An isoleucine sits in a loop beside the helices of this site, offering a binder both a greasy side chain to lean on and a backbone to hydrogen-bond with. It belongs to our target, an HTH merR-type domain-containing protein from Pseudomonadota.

The target sequence: MTKQQFLTNAGVEVQTLEFWIEQQWLIPEQTATDMNFSDTDVARAHLIRDLKGDLGVNDEGIDVILHLVDQLHGLRRAFEQLQDDLQRPPSR

The starting binder, a nanobody: DVQLVESGGGLVQAGGSLRLSCAASGFTFSRDNMYWGRQAPGKGREWVSFIGSFGGITAYASSVKGRFTISRDNAKNTLYLQMNNLKPEDTALYYCAKEKHRYKGDGFSWGQGTQVTVSS

Modelled complex:
């Protein structure tokens, strides 16, 4: 989706988005002329908004939480890959 | 411009040790999880180890657990794999890797690899 579609769907002002990208809290796909956003970017933005708005987490806390969430997702993906190797079906 | 450059491979006798390094650039190393993988001759790639961006969370394939230790130095942008009690079946091209985007599940960036050969 485009930047404008993302700002609308996530309910985020452009200055807020620029800050989140600067902090690497969001990493949209960048082309030569544009930014492209995915559904995972929208989900990420909703998480950040919930932490700030609903839970009152400051920016430093959000940075730590996103670090931890990313490590947990990475560990889950790694465990699935390592588990798949152990559970590999018999060769046919 | 993500760059991952592995080093420290070589020929070693069974029971020996090697320490692999991966020099990283073109991204914020301290924010990304890191991985080691390997590819043995005539076989597909397999995952070997994982380390979280803070360095405290680790995971290993069962075939290397207890023998290999993954670590990272975020100040030096360097990933390590300490390999002890090496076996001939550990012979492979070893790669470091990171996810292209840390939360999207959209594939991996790989280094060119460093060869490890374990003789009996």
């Amino acid at each position: 989706m485009t930047k404008q579609q993302f700002l609308t769907n996530a309910g985020v002002e452009v200055q807020t988005l620029e800050f989140w990208i600067e902090q690497q809290w969001l990493i949209p796909e960048q082309t030569a002329t544009d930014m492209n956003f995915s559904d995972t970017d929208v989900a990420r933005a909703h998480l950040i908004r919930d932490l700030k708005g609903d839970l009152g987490v400051n920016d430093e806390g959000i940075d730590v939480i996103l670090h931890l969430v990313d490590q947990l997702h990475g560990l889950r993906r790694a465990f699935e890959q390592l588990q798949d190797d152990l559970q590999r079906p018999p060769s046919r | 411009d993500v760059q991952l450059v592995e080093s420290g491979g070589g020929l070693v006798q069974a029971g020996g040790s090697l320490r692999l390094s991966c020099a990283a650039s073109g991204f914020t190393f301290s924010r990304d999880n890191m991985y080691w993988g390997r590819q043995a001759p005539g076989k597909g790639r397999e995952w070997v180890s994982f380390i979280g961006s803070f360095g405290g969370i680790t995971a290993y394939a069962s075939s290397v657990k207890g023998r290999f230790t993954i670590s990272r130095d975020n100040a030096k942008n360097t990933l390590y794999l300490q390999m002890n009690n090496l076996k001939p079946e550990d012979t492979a091209l070893y790669y470091c890797a990171k996810e292209k985007h840390r939360y999207k599940g959209d594939g991996f960036s790989w280094g060119q690899g460093t060869q490890v050969t374990v003789s009996s």

Every structure here, and every gain, loss or tie, is estimated by computer rather than measured. Residues are numbered sequentially along each chain, not by an antibody scheme. Each mutant is made from the best design so far, the parent, and compared with it.

## N33W

What happens if we put tryptophan at position 33 of the binder's CDR1? N33W is a far poorer predicted binder. The parent's asparagine hydrogen-bonds to the backbone of target D70 and rests against Q71, close to the helix. The mutant cannot be placed reliably, so its contacts are unknown, but a reasonable inference is that the indole ring has too little room.

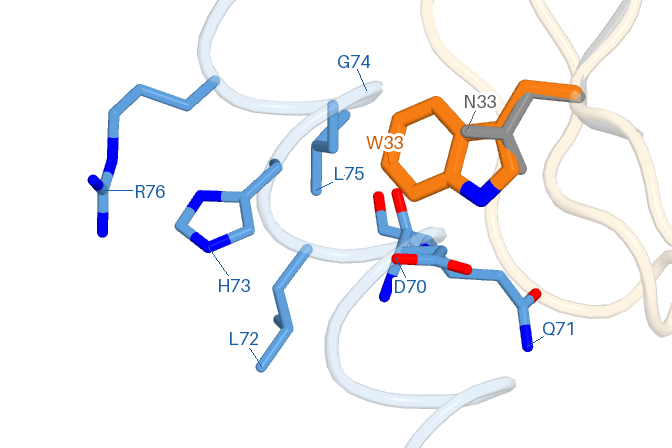
N33W laid onto the parent's pose near target D70, Q71 and G74, with the old side chain gray, the new one orange and target residues blue. Here and below, any dashes link polar atoms that lie close in one sampled model; only those that persist from model to model count as bonds in the text.

## S30A

Does the hydroxyl of S30, also in CDR1, matter? With S30A, predicted binding is about the same, and we keep the parent. Serine and alanine both only graze target H67, so the hydroxyl appears to do little.

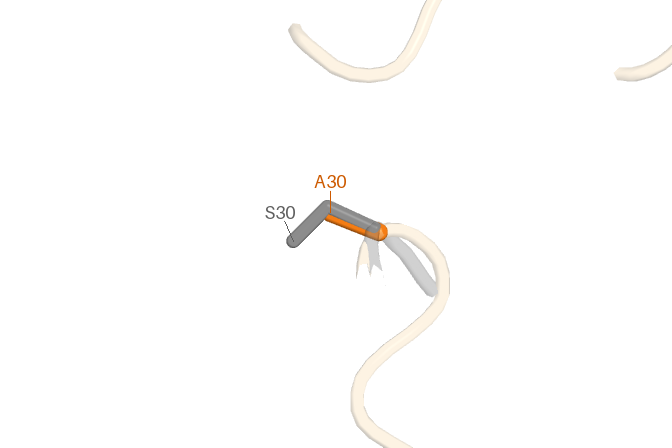
S30A, with no target residue near enough to draw.

## S30T

And if we keep that hydroxyl and add a methyl group? S30T is neither a better nor a poorer predicted binder, so serine stays. Threonine makes the same glancing contact with target H67. Elsewhere, binder R102 comes near the like-charged target R44, at no evident net cost.

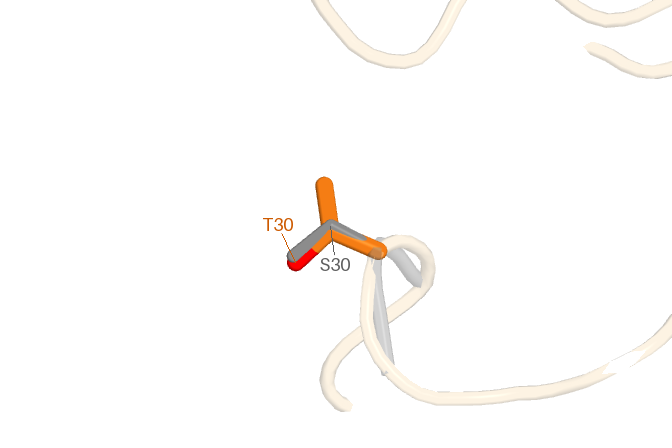
S30T, with no target residue within drawing range.

## Y103N

Can a small amide stand in for a tyrosine in CDR3? Y103N gives a poorer predicted binder and is dropped. The tyrosine lies against target L26, I27, D41 and R44, and hydrogen-bonds to D41 and the I27 backbone. There is no trustworthy pose for the mutant. Asparagine can form hydrogen bonds, but it probably lacks the reach and surface to serve all these partners.

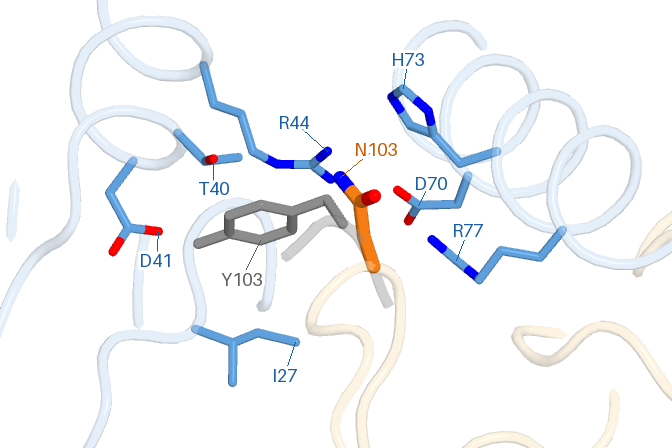
Y103N among target residues including I27, T40, D41 and R44.

## F50W

What does a larger ring do at position 50 in CDR2? F50W is a better predicted binder and becomes the parent. Both rings lie against target G74, L75 and A78, so there is no new partner to explain the gain. Glycine and alanine leave a low, nonpolar patch on a helix, and the broader indole may simply cover it more fully.

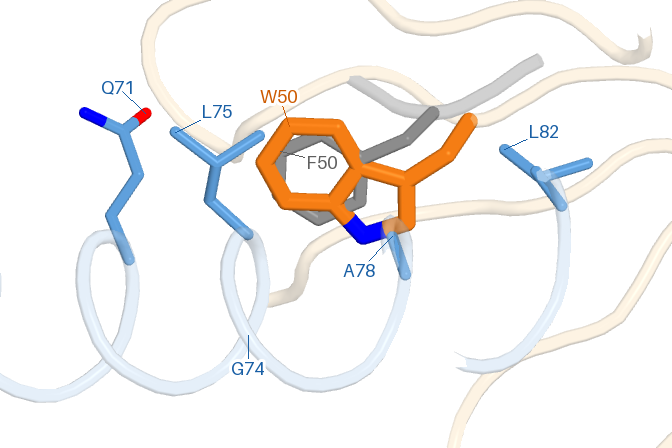
F50W beside target Q71, G74, L75, A78 and L82.

## F54W

How does the same exchange fare farther along CDR2? F54W also makes a better predicted binder, and we carry it forward with W50. Like phenylalanine, the tryptophan sits against target H67, L68 and Q71, and it adds a hydrogen bond to H67. The backbone hydrogen bonds from binder positions 53 and 54 to target Q71 are lost. Indole combines a wide face with an NH donor, which plausibly outweighs that loss at this partly polar spot.

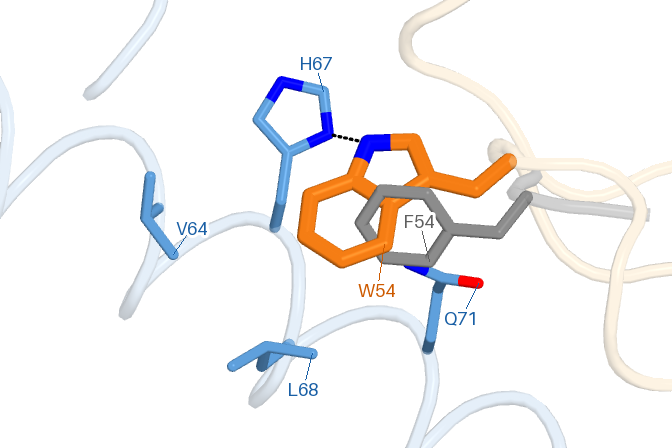
F54W beside target V64, H67, L68 and Q71.

## N33L

Back in CDR1, what should we expect from leucine at position 33? N33L ties with the parent in predicted binding and is not kept. It trades the hydrogen bond to the target's D70 backbone for contact with Q71 and G74. Nearby, binder S53 gains hydrogen bonds to target H67 and Q71, while binder W54 loses its bond to H67. The asparagine's hydrogen bond thus seems replaceable, which supports size as the trouble with tryptophan here.

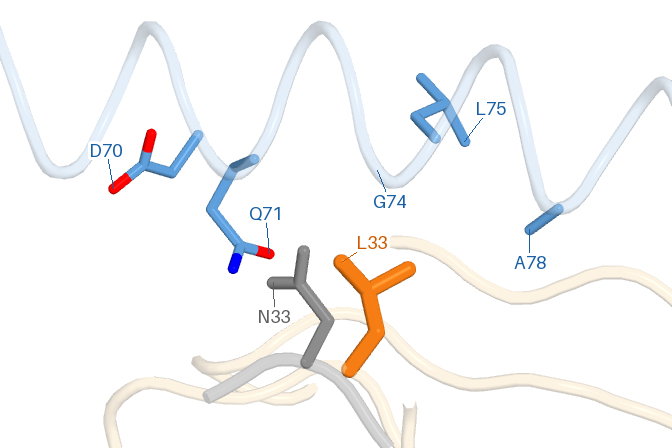
N33L near target D70, Q71, G74, L75 and A78.

## F108Y

Suppose we add a hydroxyl to F108 in CDR3: what follows? F108Y is a comparable predicted binder, and the parent stands. Phenylalanine has no lasting contact with the target, and tyrosine only brushes its Q81. Binder S53 gains a hydrogen bond to target Q71 and binder E46 loses touch with target Q87, to little net effect.

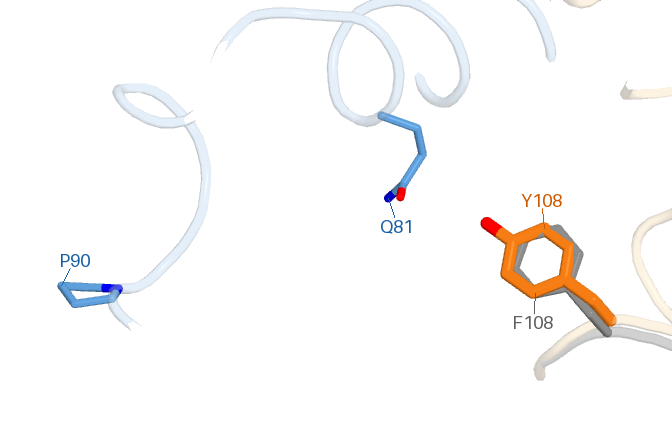
F108Y with target Q81 and P90.

## R102W

How does tryptophan do in place of the CDR3 arginine? R102W is a much poorer predicted binder. Arginine hydrogen-bonds to the backbone of target Q24, lies along I27 and D70, and bonds through its own backbone to target R77. Tryptophan keeps most of this and even hydrogen-bonds to D70, but it gives up Q24.

The changes spread to CDR1, where R31 loses its contact with target Q24 and its hydrogen bond to H67, and binder N33 lets go of the D70 backbone. Binder S53 regains its backbone bond to target Q71, which evidently does not compensate. A flexible, positive side chain probably fits beside the acidic D70 with less disturbance than a rigid ring, and we keep arginine.

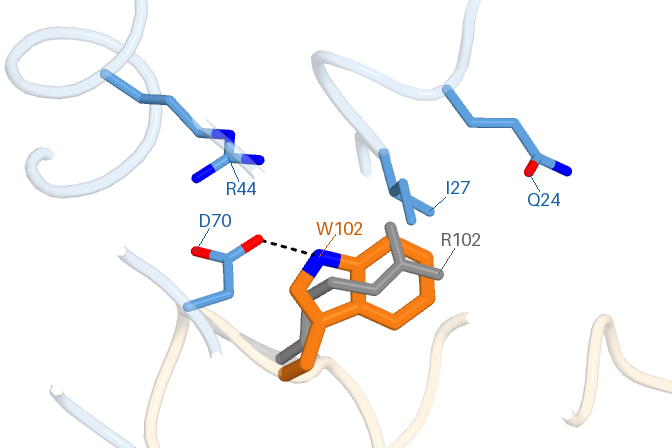
R102W among target Q24, I27, R44 and D70.

## R31K

Are arginine and lysine interchangeable at position 31 in CDR1? R31K leaves predicted binding about where it is, so the parent remains. Both side chains form a salt bridge with target D63 and lean on H67. Lysine loses the Q24 contact and the hydrogen bond to H67, but finds the target's Q23 backbone. We can infer that either long, positive side chain serves, although no mutant tests removing the charge.

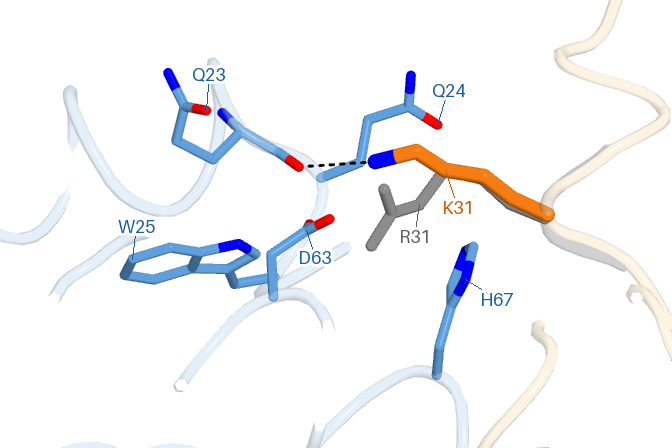
R31K near target Q23, Q24, W25, D63 and H67.

## Y103R

What about a positive charge at position 103? Y103R yields a poorer predicted binder, and tyrosine stays. Arginine forms a salt bridge with target D41, but gives up the ring's packing against L26, I27 and R44 and the hydrogen bond to the I27 backbone. Binder K104 loses its own bond to that backbone too. Together with Y103N, this suggests that a polar or charged group alone cannot replace the tyrosine's mix of packing and hydrogen bonding.

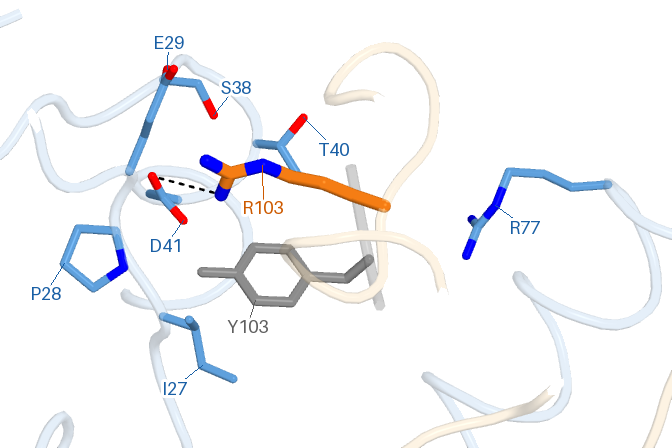
Y103R among target residues including I27, E29, S38, T40 and D41.

## F108W

Does a bigger ring at position 108 change anything? As a predicted binder, F108W is level with the parent, which we retain. Neither ring holds a steady contact with the target, so the extra surface apparently has nothing to work on.

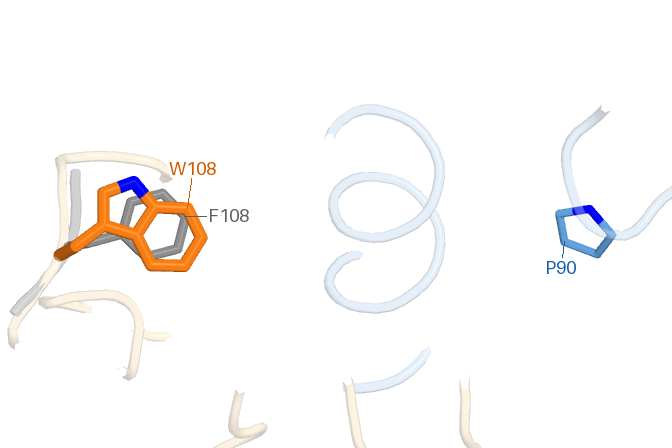
F108W with target P90.

## G107E

What if the neighboring CDR3 glycine becomes an acid? G107E makes no clear difference to predicted binding and is set aside. Neither residue engages the target consistently, though the loop's other contacts shift. Binder H101 gains a hydrogen bond to the target's I27 backbone and binder K104 reaches target S38 and T40, while binder R102 loses its bond to the target's Q24 backbone. The gains and losses may roughly cancel.

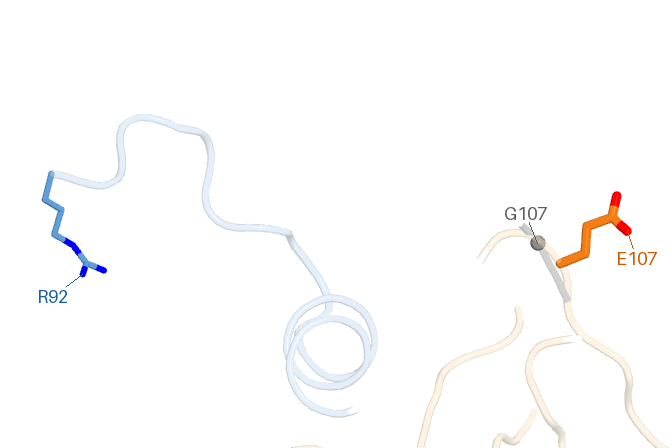
G107E with target R92.

## G52Y

And what if a glycine in CDR2 becomes tyrosine? G52Y is a poorer predicted binder by a wide margin, so glycine stays. In the parent it just skims target Q71, and the mutant has no dependable pose to inspect. The ring may crowd the helix, or the loop may need glycine's backbone freedom; the contacts cannot tell us which.

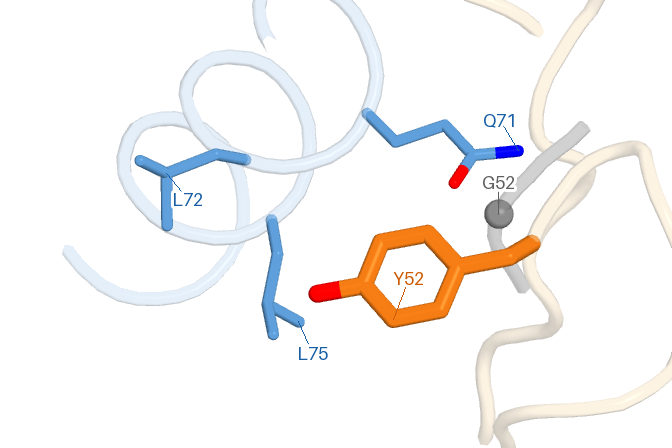
G52Y near target Q71, L72 and L75.

## S53D

How is aspartate received one position along in CDR2? S53D produces a far poorer predicted binder and is discarded. Serine makes only slight contact with target H67 and Q71, whereas aspartate presses against Q71 and hydrogen-bonds to it. However, binder W54 loses contact with Q71, and binder R102 with target I27. Perhaps partly burying a charge without a salt bridge, and unsettling W54, costs more than the new bond returns.

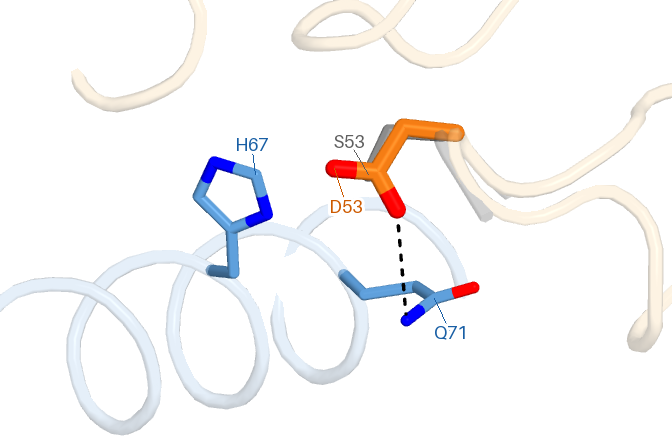
S53D beside target H67 and Q71.

## S30G

What if position 30 has no side chain at all? S30G is about as good a predicted binder as the parent, which stays in place. Glycine grazes target H67 just as serine, alanine and threonine do, so this edge position seems indifferent among small residues.

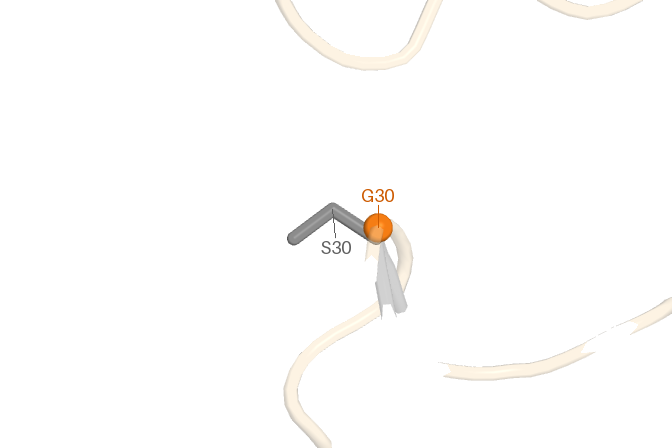
S30G, with no target residue close enough to show.

## H101N

What comes of exchanging the CDR3 histidine for asparagine? H101N is a better predicted binder and becomes the parent. Histidine rests against target I27, whereas asparagine hydrogen-bonds to its backbone. Meanwhile binder K104 gives up its bond to that backbone and settles against target T40. A compact amide is well suited to the exposed peptide groups of a loop, which may account for the gain.

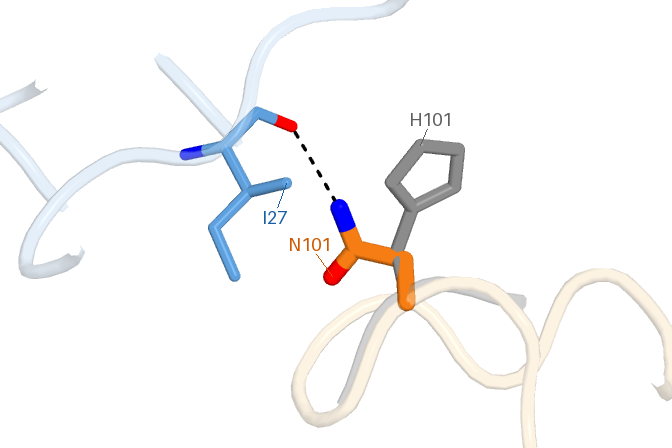
H101N beside target I27.

## The resulting design

Where does this leave us? The best design carries F50W, F54W and H101N. It is a far better predicted binder than the starting nanobody, and its interface is modelled with confidence.

Its sequence: DVQLVESGGGLVQAGGSLRLSCAASGFTFSRDNMYWGRQAPGKGREWVSWIGSWGGITAYASSVKGRFTISRDNAKNTLYLQMNNLKPEDTALYYCAKEKNRYKGDGFSWGQGTQVTVSS

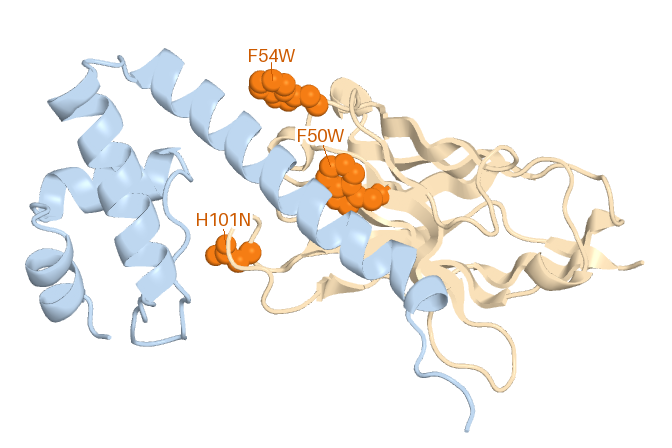
The whole final complex, with the target pale blue, the binder pale orange and the side chains of W50, W54 and N101 as orange spheres.

## What this target wants

Along the target's helix, the predictions favor broad aromatic side chains from CDR2: W50 over G74, L75 and A78, and W54 against H67, L68 and Q71. Around them, a long positive residue at binder position 31 pairs with target D63. Binder E99 pairs with target R77, and binder T28, Y35, W47 and I57 add contacts, though no mutant tests these five.

At the target's loop, the predictions favor CDR3 side chains that hydrogen-bond to backbone: a small amide at 101 for I27, arginine at 102 for Q24, and tyrosine at 103, which both covers I27 and bonds to it. Binder Y103 and K104 also hold target D41.

They disfavor large rings at binder positions 33, 52 and 102, aspartate at 53, and trading Y103 for asparagine or arginine, while the mutations tried at 30, 107 and 108 change little. A new hydrogen bond or salt bridge can appear in a poorer predicted binder, so we should always ask what the residue and its neighbors give up to make it.